# Changing a nanobody against the anti-sigma F factor antagonist

The target is the anti-sigma F factor antagonist from Clostridia.

Target sequence: MLINIDTMQGAVVVRPAGEIDLGVSERLRTSIDTALEQYETGHLIINLKSVSYIDSSGLGVLLGRYKRLAASGGRVSLVAPMPQVKKILELSGLLRIMGEYRSEEEAVAGAV

Starting nanobody, numbered sequentially: EVQLVESGGGLVQAGGSLRLSCVASGIISTLLGRAWYRQPPGNERDWVATIDMDKITYADSVKGRFTVSRDNAKNTLYLQMNSLEPEDTATYYCWDIVYDIWGQGTLVTVSS

Co-folded model of the target and the binder:
């Protein structure tokens, strides 16, 4: 699984590609945590555009990062989930606490 | 808050059957991943079975004897245990993978 990490106007942007399952969830978690420590950001953007599937282990990684950031007033934004991934995010309740956006630029702006 | 409560444990003769329940409360979706673990007296917790979305997996030691199912309307996960053996004696735990929470456990004792 390829994971690209970048920064955008004070936010950390994480771009995983492929399937997020038990086999890769620990690497994703560690990559995000390392980036959050390096940049001391309050805003994590996870671009799901290239993610075809996410299971409960992946959802757990997202929720854990939300809890970490929310403790200090930060937030997690999700970008461009495919329909099948969006459905899973809805049923898990994660879209009630994380913003959903069409692009990274919109997520940085904090609109809609 | 999310809570898990196991029930259905008890004393059963070898060859018998029991059905364990794991009831969840809170915002947990029926699509979330759940697992059964067991802890034999004096030993570590061992994985028994996992249900994540529609994928169900079992430990080799219980395949063909144990069946996982769920009732989405009751937010309940079940473990049907057939052909029980004394080696199945343990405290059985339910785990929610996304929220990383455990129930208090239910004791199963299989007598010869």

Nothing here has been measured: all structures and effects on binding are a model's predictions.

## Round 1: Gly33→Tyr/Val98→Ile

The binder's Gly33 makes a backbone hydrogen bond to target Ser56, and its Val98 rests against target Ser56 and Leu59. Is predicted binding lower or higher after Gly33→Tyr/Val98→Ile?

Much lower. The model finds no reliable placement for the binder. A tyrosine ring may not fit where glycine approaches the target, though either change could be responsible. The starting nanobody remains the working design.

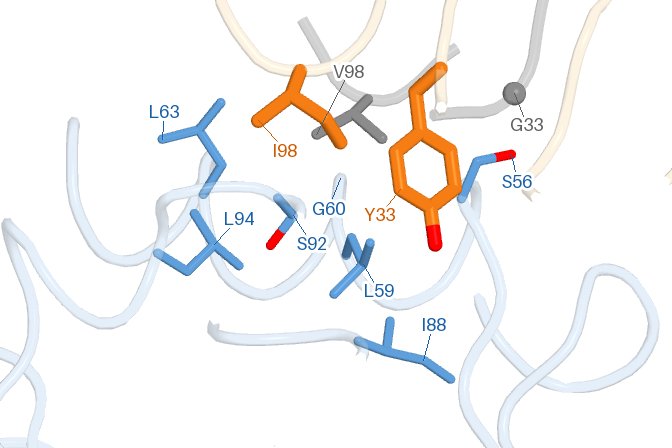
Gly33→Tyr/Val98→Ile near target Ser56, Leu59 and Ser92, with old side chains gray, new ones orange and target residues blue. The close-ups each come from a single predicted structure, whose polar contacts are dashed; some don't hold up in repeat predictions, and the text doesn't count them.

## Round 2: Thr30→Pro/Val98→Ala

Binder Thr30 has no lasting target contact, while Val98 touches target Ser56 and Leu59. Would skipping Thr30→Pro/Val98→Ala mean missing a better predicted binder?

Yes, predicted binding improves greatly, and both changes enter the working design. Pro30 makes no lasting contact either, and Ala98 only grazes target Ser56 and Gly60. The binder shifts: its Ile28 gains contacts with target Gly93 and Arg96, and its Ser29 with Ser92. Its Met53 leaves target Asp55, and its Tyr99 loses a hydrogen bond to Ser92. Proline may stiffen the CDR1 loop, or alanine may allow a better seating; their effects cannot be separated.

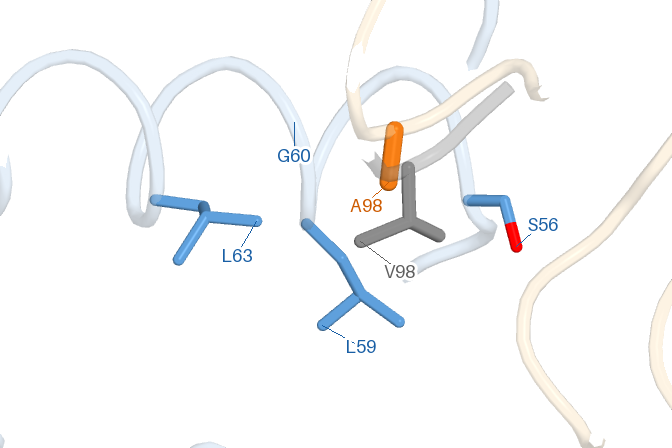
Val98→Ala beside target Ser56, Leu59, Gly60 and Leu63.

## Round 3: Ser29→Gly/Asp52→Gly

Binder Ser29 hydrogen-bonds to the backbone of target Leu91 and touches Ser92. Binder Asp52, near target Asp55, hydrogen-bonds to both the backbone and side chain of Ser56. Is Ser29→Gly/Asp52→Gly enhancing, neutral or detrimental for computed affinity?

Strongly detrimental. No dependable bound arrangement emerges, plausibly because glycine removes hydrogen-bonding side chains from two loops at once.

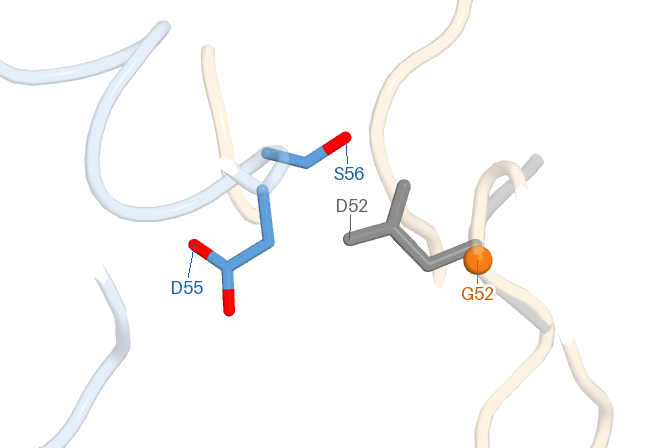
Asp52→Gly, overlaid on the earlier design's pose, near target Asp55 and Ser56.

## Round 4: Leu31→Tyr/Ile97→Val

Binder Leu31 lies against target Leu91, and binder Ile97 against target Ser56 and Ser57. Suppose Leu31→Tyr/Ile97→Val is introduced: what happens to binding?

It is predicted to weaken sharply. Tyr31 still meets Leu91, but Val97 reaches only Ser56. Binder Ile28 loses target Gly93 and Arg96, and binder Asp52 sits less snugly on Ser56. The bulky ring or the shorter valine may unsettle the neighboring contacts.

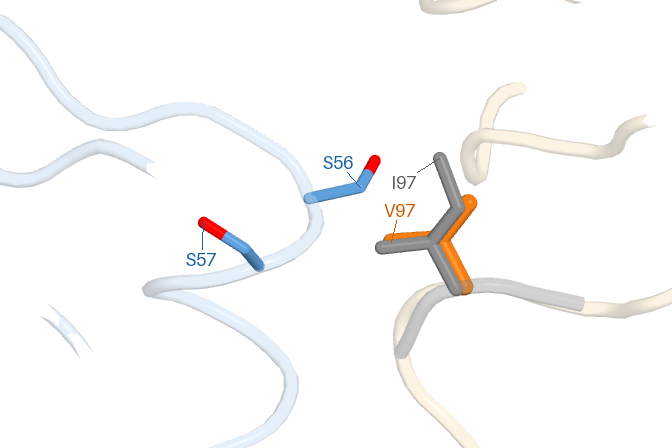
The binder's Ile97→Val beside target Ser56 and Ser57.

## Round 5: Ile28→Tyr/Leu31→Val

Binder Ile28 touches target Gly93 and hydrogen-bonds through its backbone to Arg96; binder Leu31 meets target Leu91. Does modelled binding rise or fall with Ile28→Tyr/Leu31→Val?

It falls steeply. Tyr28 has no consistent contact, and Val31 scarcely reaches Leu91. Valine may be too short to hold this part of the loop against the target, although tyrosine could contribute.

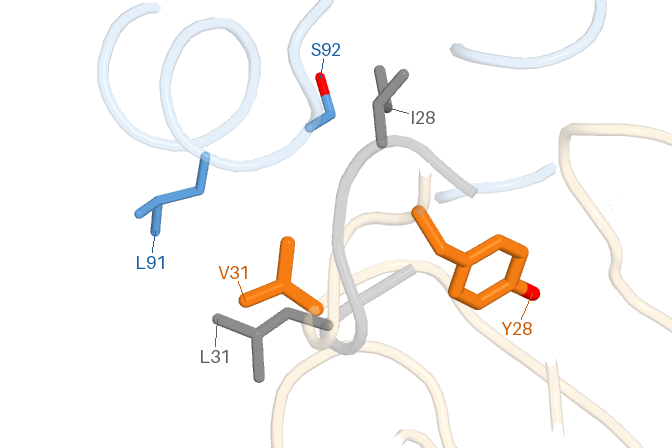
Ile28→Tyr/Leu31→Val near target Leu91 and Ser92, with the old binder overlaid on the new pose.

## Round 6: Leu31→Ile/Leu32→Ile

Binder Leu31 contacts target Leu91, and binder Leu32 contacts target Leu59 and Ser92. Would leaving out Leu31→Ile/Leu32→Ile forfeit a predicted gain?

No, predicted binding declines greatly. The binder moves, with Ile31 out of regular contact and Ile32 against Leu91 and Ser92. Binder Ala98 picks up Leu59, but Ile28 and Ser29 lose their hydrogen bonds to the target. Isoleucine branches closer to the backbone than leucine, which may distort the loop.

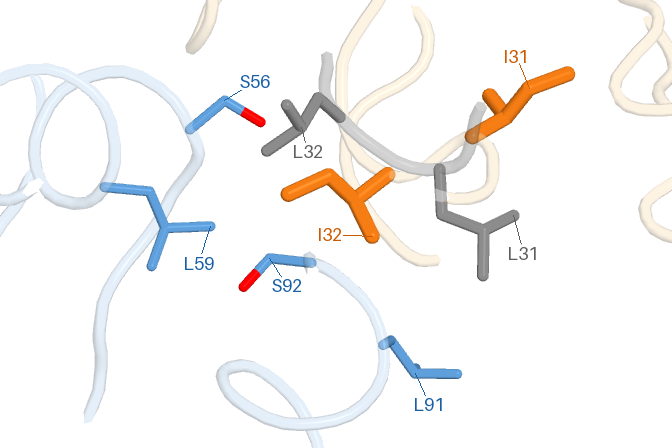
Leu31→Ile/Leu32→Ile with target Ser56, Leu59, Leu91 and Ser92.

## Round 7: Asp52→Leu

Binder Asp52 hydrogen-bonds to target Ser56 but lies near the negative charge of target Asp55. Is the predicted effect of Asp52→Leu on affinity favorable, neutral or harmful?

Very harmful. The model cannot settle on a complex. Leucine removes the like-charge pairing, but its side chain cannot hydrogen-bond, which suggests that the bonds to Ser56 outweigh any repulsion.

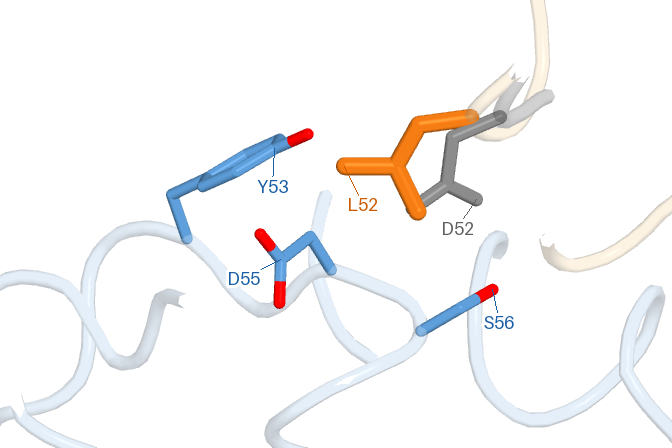
Asp52→Leu, overlaid on the earlier design's pose, near target Tyr53, Asp55 and Ser56.

## Round 8: Ser29→Asp

Binder Ser29 hydrogen-bonds to the backbone of target Leu91 and rests on Ser92. What would Ser29→Asp do to binding?

It is expected to weaken it greatly. Asp29 touches Leu91 and Ser92 without the hydrogen bond, and binder Ile28 loses target Gly93 and Arg96. Serine's hydroxyl can donate a hydrogen bond to a backbone carbonyl, whereas charged aspartate cannot, which likely explains the loss.

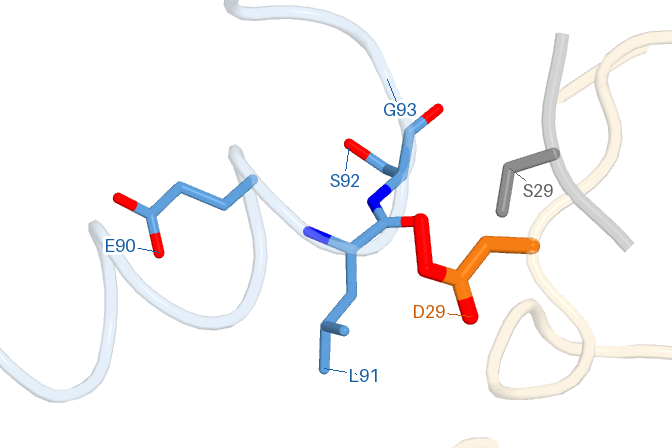
Ser29→Asp beside target Glu90, Leu91, Ser92 and Gly93.

## Round 9: Asp52→Pro/Ala98→Pro

Binder Asp52 hydrogen-bonds to target Ser56, while binder Ala98 brushes target Ser56 and Gly60. Is computed binding weaker or stronger after Asp52→Pro/Ala98→Pro?

Far weaker, and the binder's position becomes uncertain. Losing aspartate's hydrogen bonds could be enough, though proline may also strain either loop.

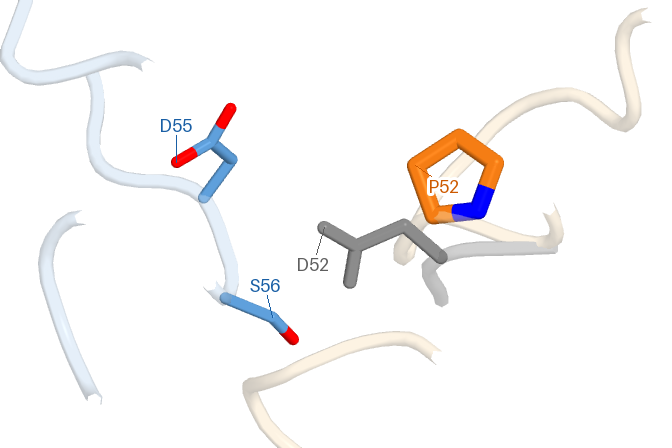
Asp52→Pro, overlaid on the earlier design's pose, beside target Asp55 and Ser56.

## Round 10: Ile28→Pro

Binder Ile28 sits on target Gly93, and its backbone hydrogen-bonds to Arg96. Would passing over Ile28→Pro mean missing a better predicted binder?

No, predicted binding drops sharply. Pro28 touches target Ser92, Gly93 and Arg96, but the hydrogen bond is gone. Binder Ser29 loses its contact with Ser92, while binder Ala98 and Tyr99 gain contacts. Proline restricts the backbone and lacks an amide hydrogen, either of which might cost the bond to Arg96.

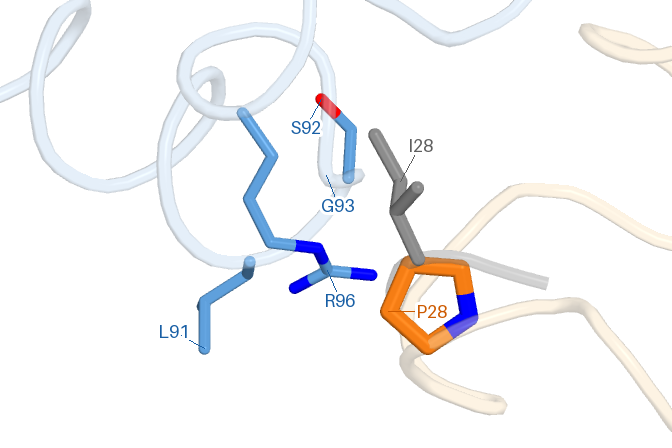
Ile28→Pro near target Ser92, Gly93 and Arg96, with the old binder overlaid on the new pose.

## Round 11: Asp52→Asn

Binder Asp52 holds target Ser56 through hydrogen bonds, close to the similarly charged Asp55. Does Asp52→Asn enhance modelled affinity, leave it alone or reduce it?

It reduces it greatly. Yet Asn52 keeps the bonds to Ser56 and adds one to Asp55, which binder Met53 now also touches. These contacts do not explain the result; the negative charge itself may matter.

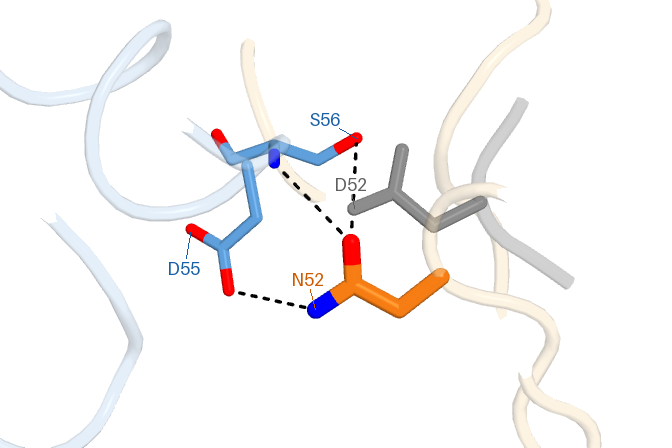
Asp52→Asn beside target Asp55 and Ser56.

## Round 12: Ser29→Val

Binder Ser29 touches target Ser92 and hydrogen-bonds to the Leu91 backbone. If Ser29→Val is made, how does binding respond?

The model predicts a large decline. Val29 keeps the Ser92 contact but not the hydrogen bond. Binder Ile28 trades target Gly93 for target Ile97, and binder Leu32 replaces Leu31 against Leu91. As with aspartate, losing the hydroxyl seems to disturb the loop's alignment.

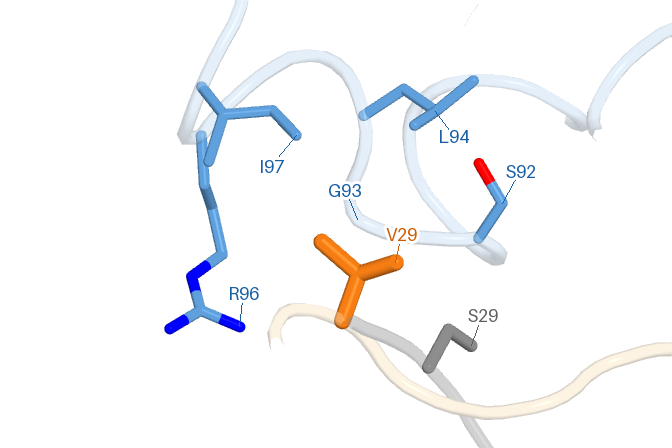
Ser29→Val near target Ser92, Gly93 and Arg96, with the old binder overlaid on the new pose.

## Round 13: Leu32→Met/Asp52→Glu

Binder Leu32 lies against target Leu59 and Ser92, and binder Asp52 hydrogen-bonds to target Ser56. Is predicted binding lower or higher with Leu32→Met/Asp52→Glu?

Lower. Met32 keeps Ser92 but loses Leu59, while Glu52 preserves the bonds to Ser56 and presses against target Asp55. The decline is milder than in the other rounds that replace Asp52, consistent with a preference for an acid there, but either change could cause it.

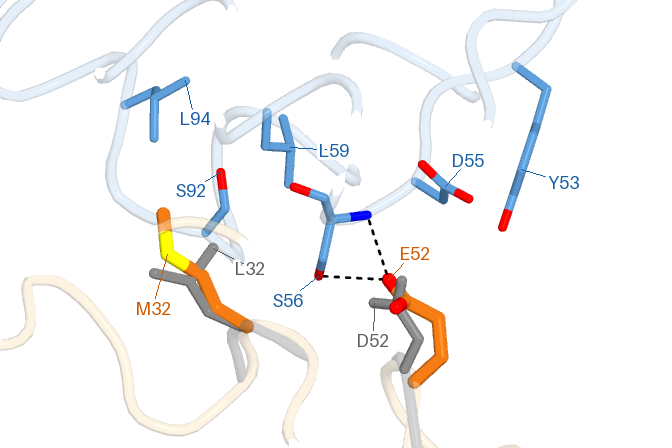
Leu32→Met/Asp52→Glu with target Asp55, Ser56, Leu59 and Ser92.

## Round 14: Leu32→Ile/Gly33→Pro

Binder Leu32 touches target Leu59 and Ser92, and the backbone of binder Gly33 hydrogen-bonds to target Ser56. Would omitting Leu32→Ile/Gly33→Pro sacrifice a predicted improvement?

No, computed binding is far poorer, with no trustworthy placement. Proline may disrupt the backbone bond to Ser56, though isoleucine's share is unknown.

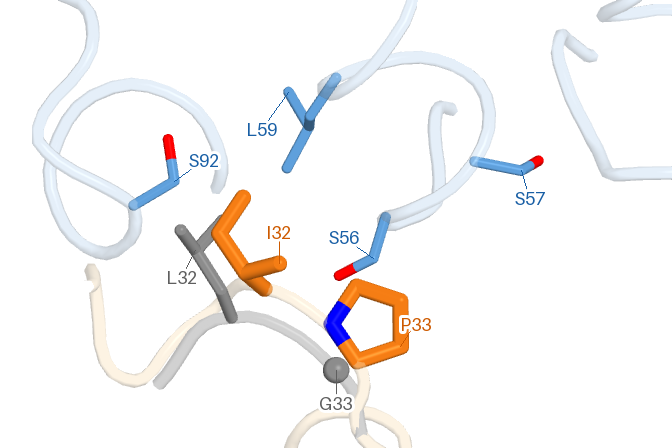
Leu32→Ile/Gly33→Pro, overlaid on the earlier design's pose, near target Ser56, Leu59 and Ser92.

## Round 15: Ile28→Tyr

Binder Ile28 contacts target Gly93 and makes a backbone hydrogen bond to Arg96. Is Ile28→Tyr alone enhancing, neutral or detrimental for predicted affinity?

Detrimental. Tyr28 retains both interactions and also reaches target Leu63 and Ile97, so the contacts offer no clear reason. The loss is smaller than in round 5, suggesting that Leu31→Val adds harm there.

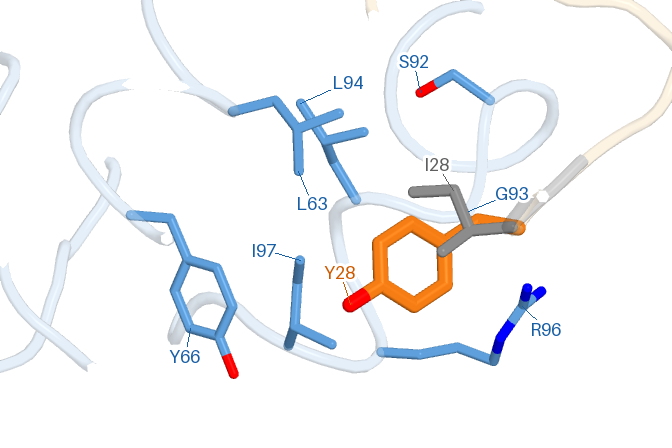
Ile28→Tyr among target Leu63, Gly93, Arg96 and Ile97.

## Round 16: Ala98→Leu/Tyr99→Phe

Binder Ala98 grazes target Ser56 and Gly60, and binder Tyr99 leans on target Leu63. Suppose Ala98→Leu/Tyr99→Phe is introduced: what becomes of binding?

It is expected to weaken greatly. Leu98 reaches target Leu59, Leu63 and Ser92, and Phe99 stays on Leu63. However, the binder shifts, and its Ile28 and Ser29 lose their hydrogen bonds to the target. Bulk at 98 may lever CDR1 away, though the missing tyrosine hydroxyl could also matter.

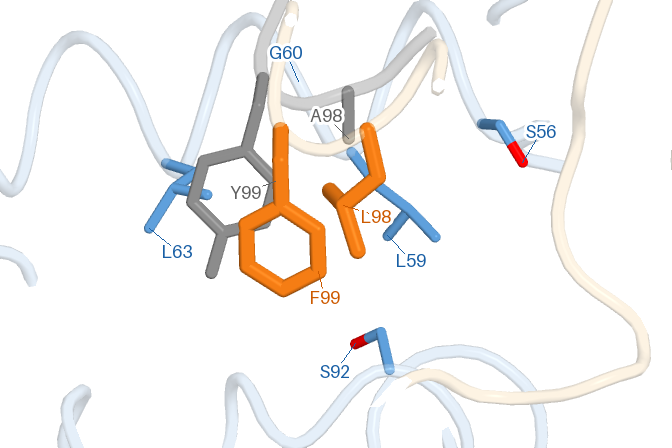
Ala98→Leu/Tyr99→Phe beside target Leu59, Leu63 and Ser92.

## Round 17: Leu31→Met

Binder Leu31 rests against target Leu91. Is modelled binding lower or higher after Leu31→Met?

Higher, and the change joins the working design. Met31 contacts the same Leu91, so its partner alone does not explain the gain. A flexible, unbranched chain may fit that surface better than leucine, valine, isoleucine or a tyrosine ring.

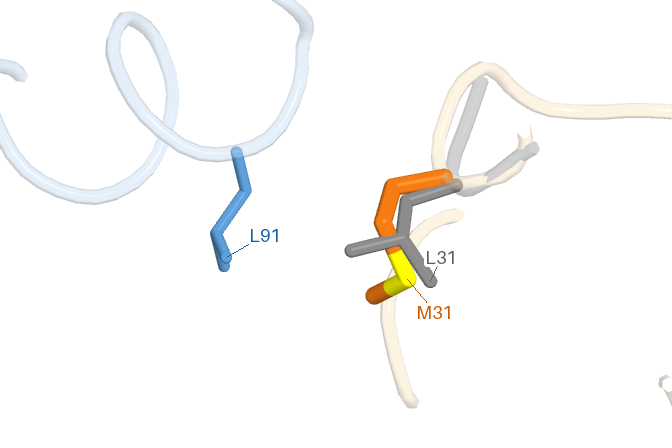
Leu31→Met against target Leu91.

## What this target wants from a binder

The best design carries Thr30→Pro/Leu31→Met/Val98→Ala. Its interface is modelled with confidence, and it is predicted to bind far better than the starting nanobody.

Final sequence: EVQLVESGGGLVQAGGSLRLSCVASGIISPMLGRAWYRQPPGNERDWVATIDMDKITYADSVKGRFTVSRDNAKNTLYLQMNSLEPEDTATYYCWDIAYDIWGQGTLVTVSS

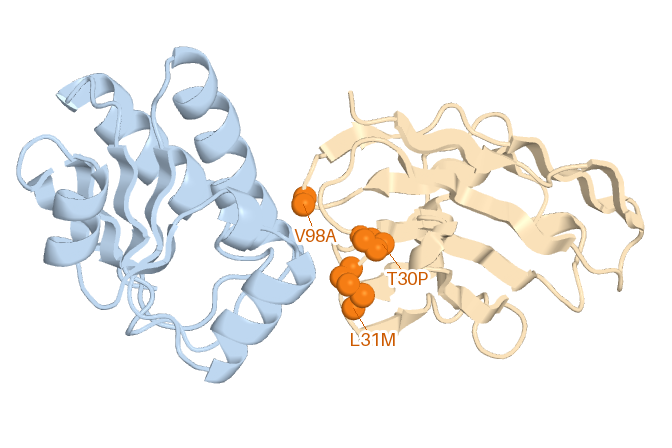
The whole final complex, with the target pale blue, the binder pale orange and the side chains from Thr30→Pro/Leu31→Met/Val98→Ala as orange spheres.

The predictions favor hydrogen bonds at two places on the target. One is Ser56, held by the binder's Gly33 backbone and Asp52 side chain. Aspartate is preferred despite the nearby target Asp55, and even asparagine is a poor substitute. The other runs from target Leu91 to Arg96, engaged by the binder's Ser29 hydroxyl and Ile28 backbone.

Around these, the predictions favor hydrophobic side chains of particular shapes. In CDR1, Ile28 meets target Gly93 and Ile97, Met31 meets Leu91, and Leu32 meets Leu59 and Ser92. Binder Met53, never varied, ends up against target Ile88, Leu91 and Ser92. In CDR3, Ile97 covers target Ser56 and Ser57, and Tyr99 covers Leu63. Binder Pro30 and the small Ala98 are favored as a pair, despite little direct contact.

The predictions argue against replacing binder Ser29 or Asp52, and against proline or tyrosine at 28. Less directly, paired changes warn against isoleucine at 31 and 32, valine or tyrosine at 31, replacing Gly33, and bulk at 98. Extra contacts alone are a poor guide: several variants gain them and are still predicted to bind worse, often while losing a CDR1 hydrogen bond.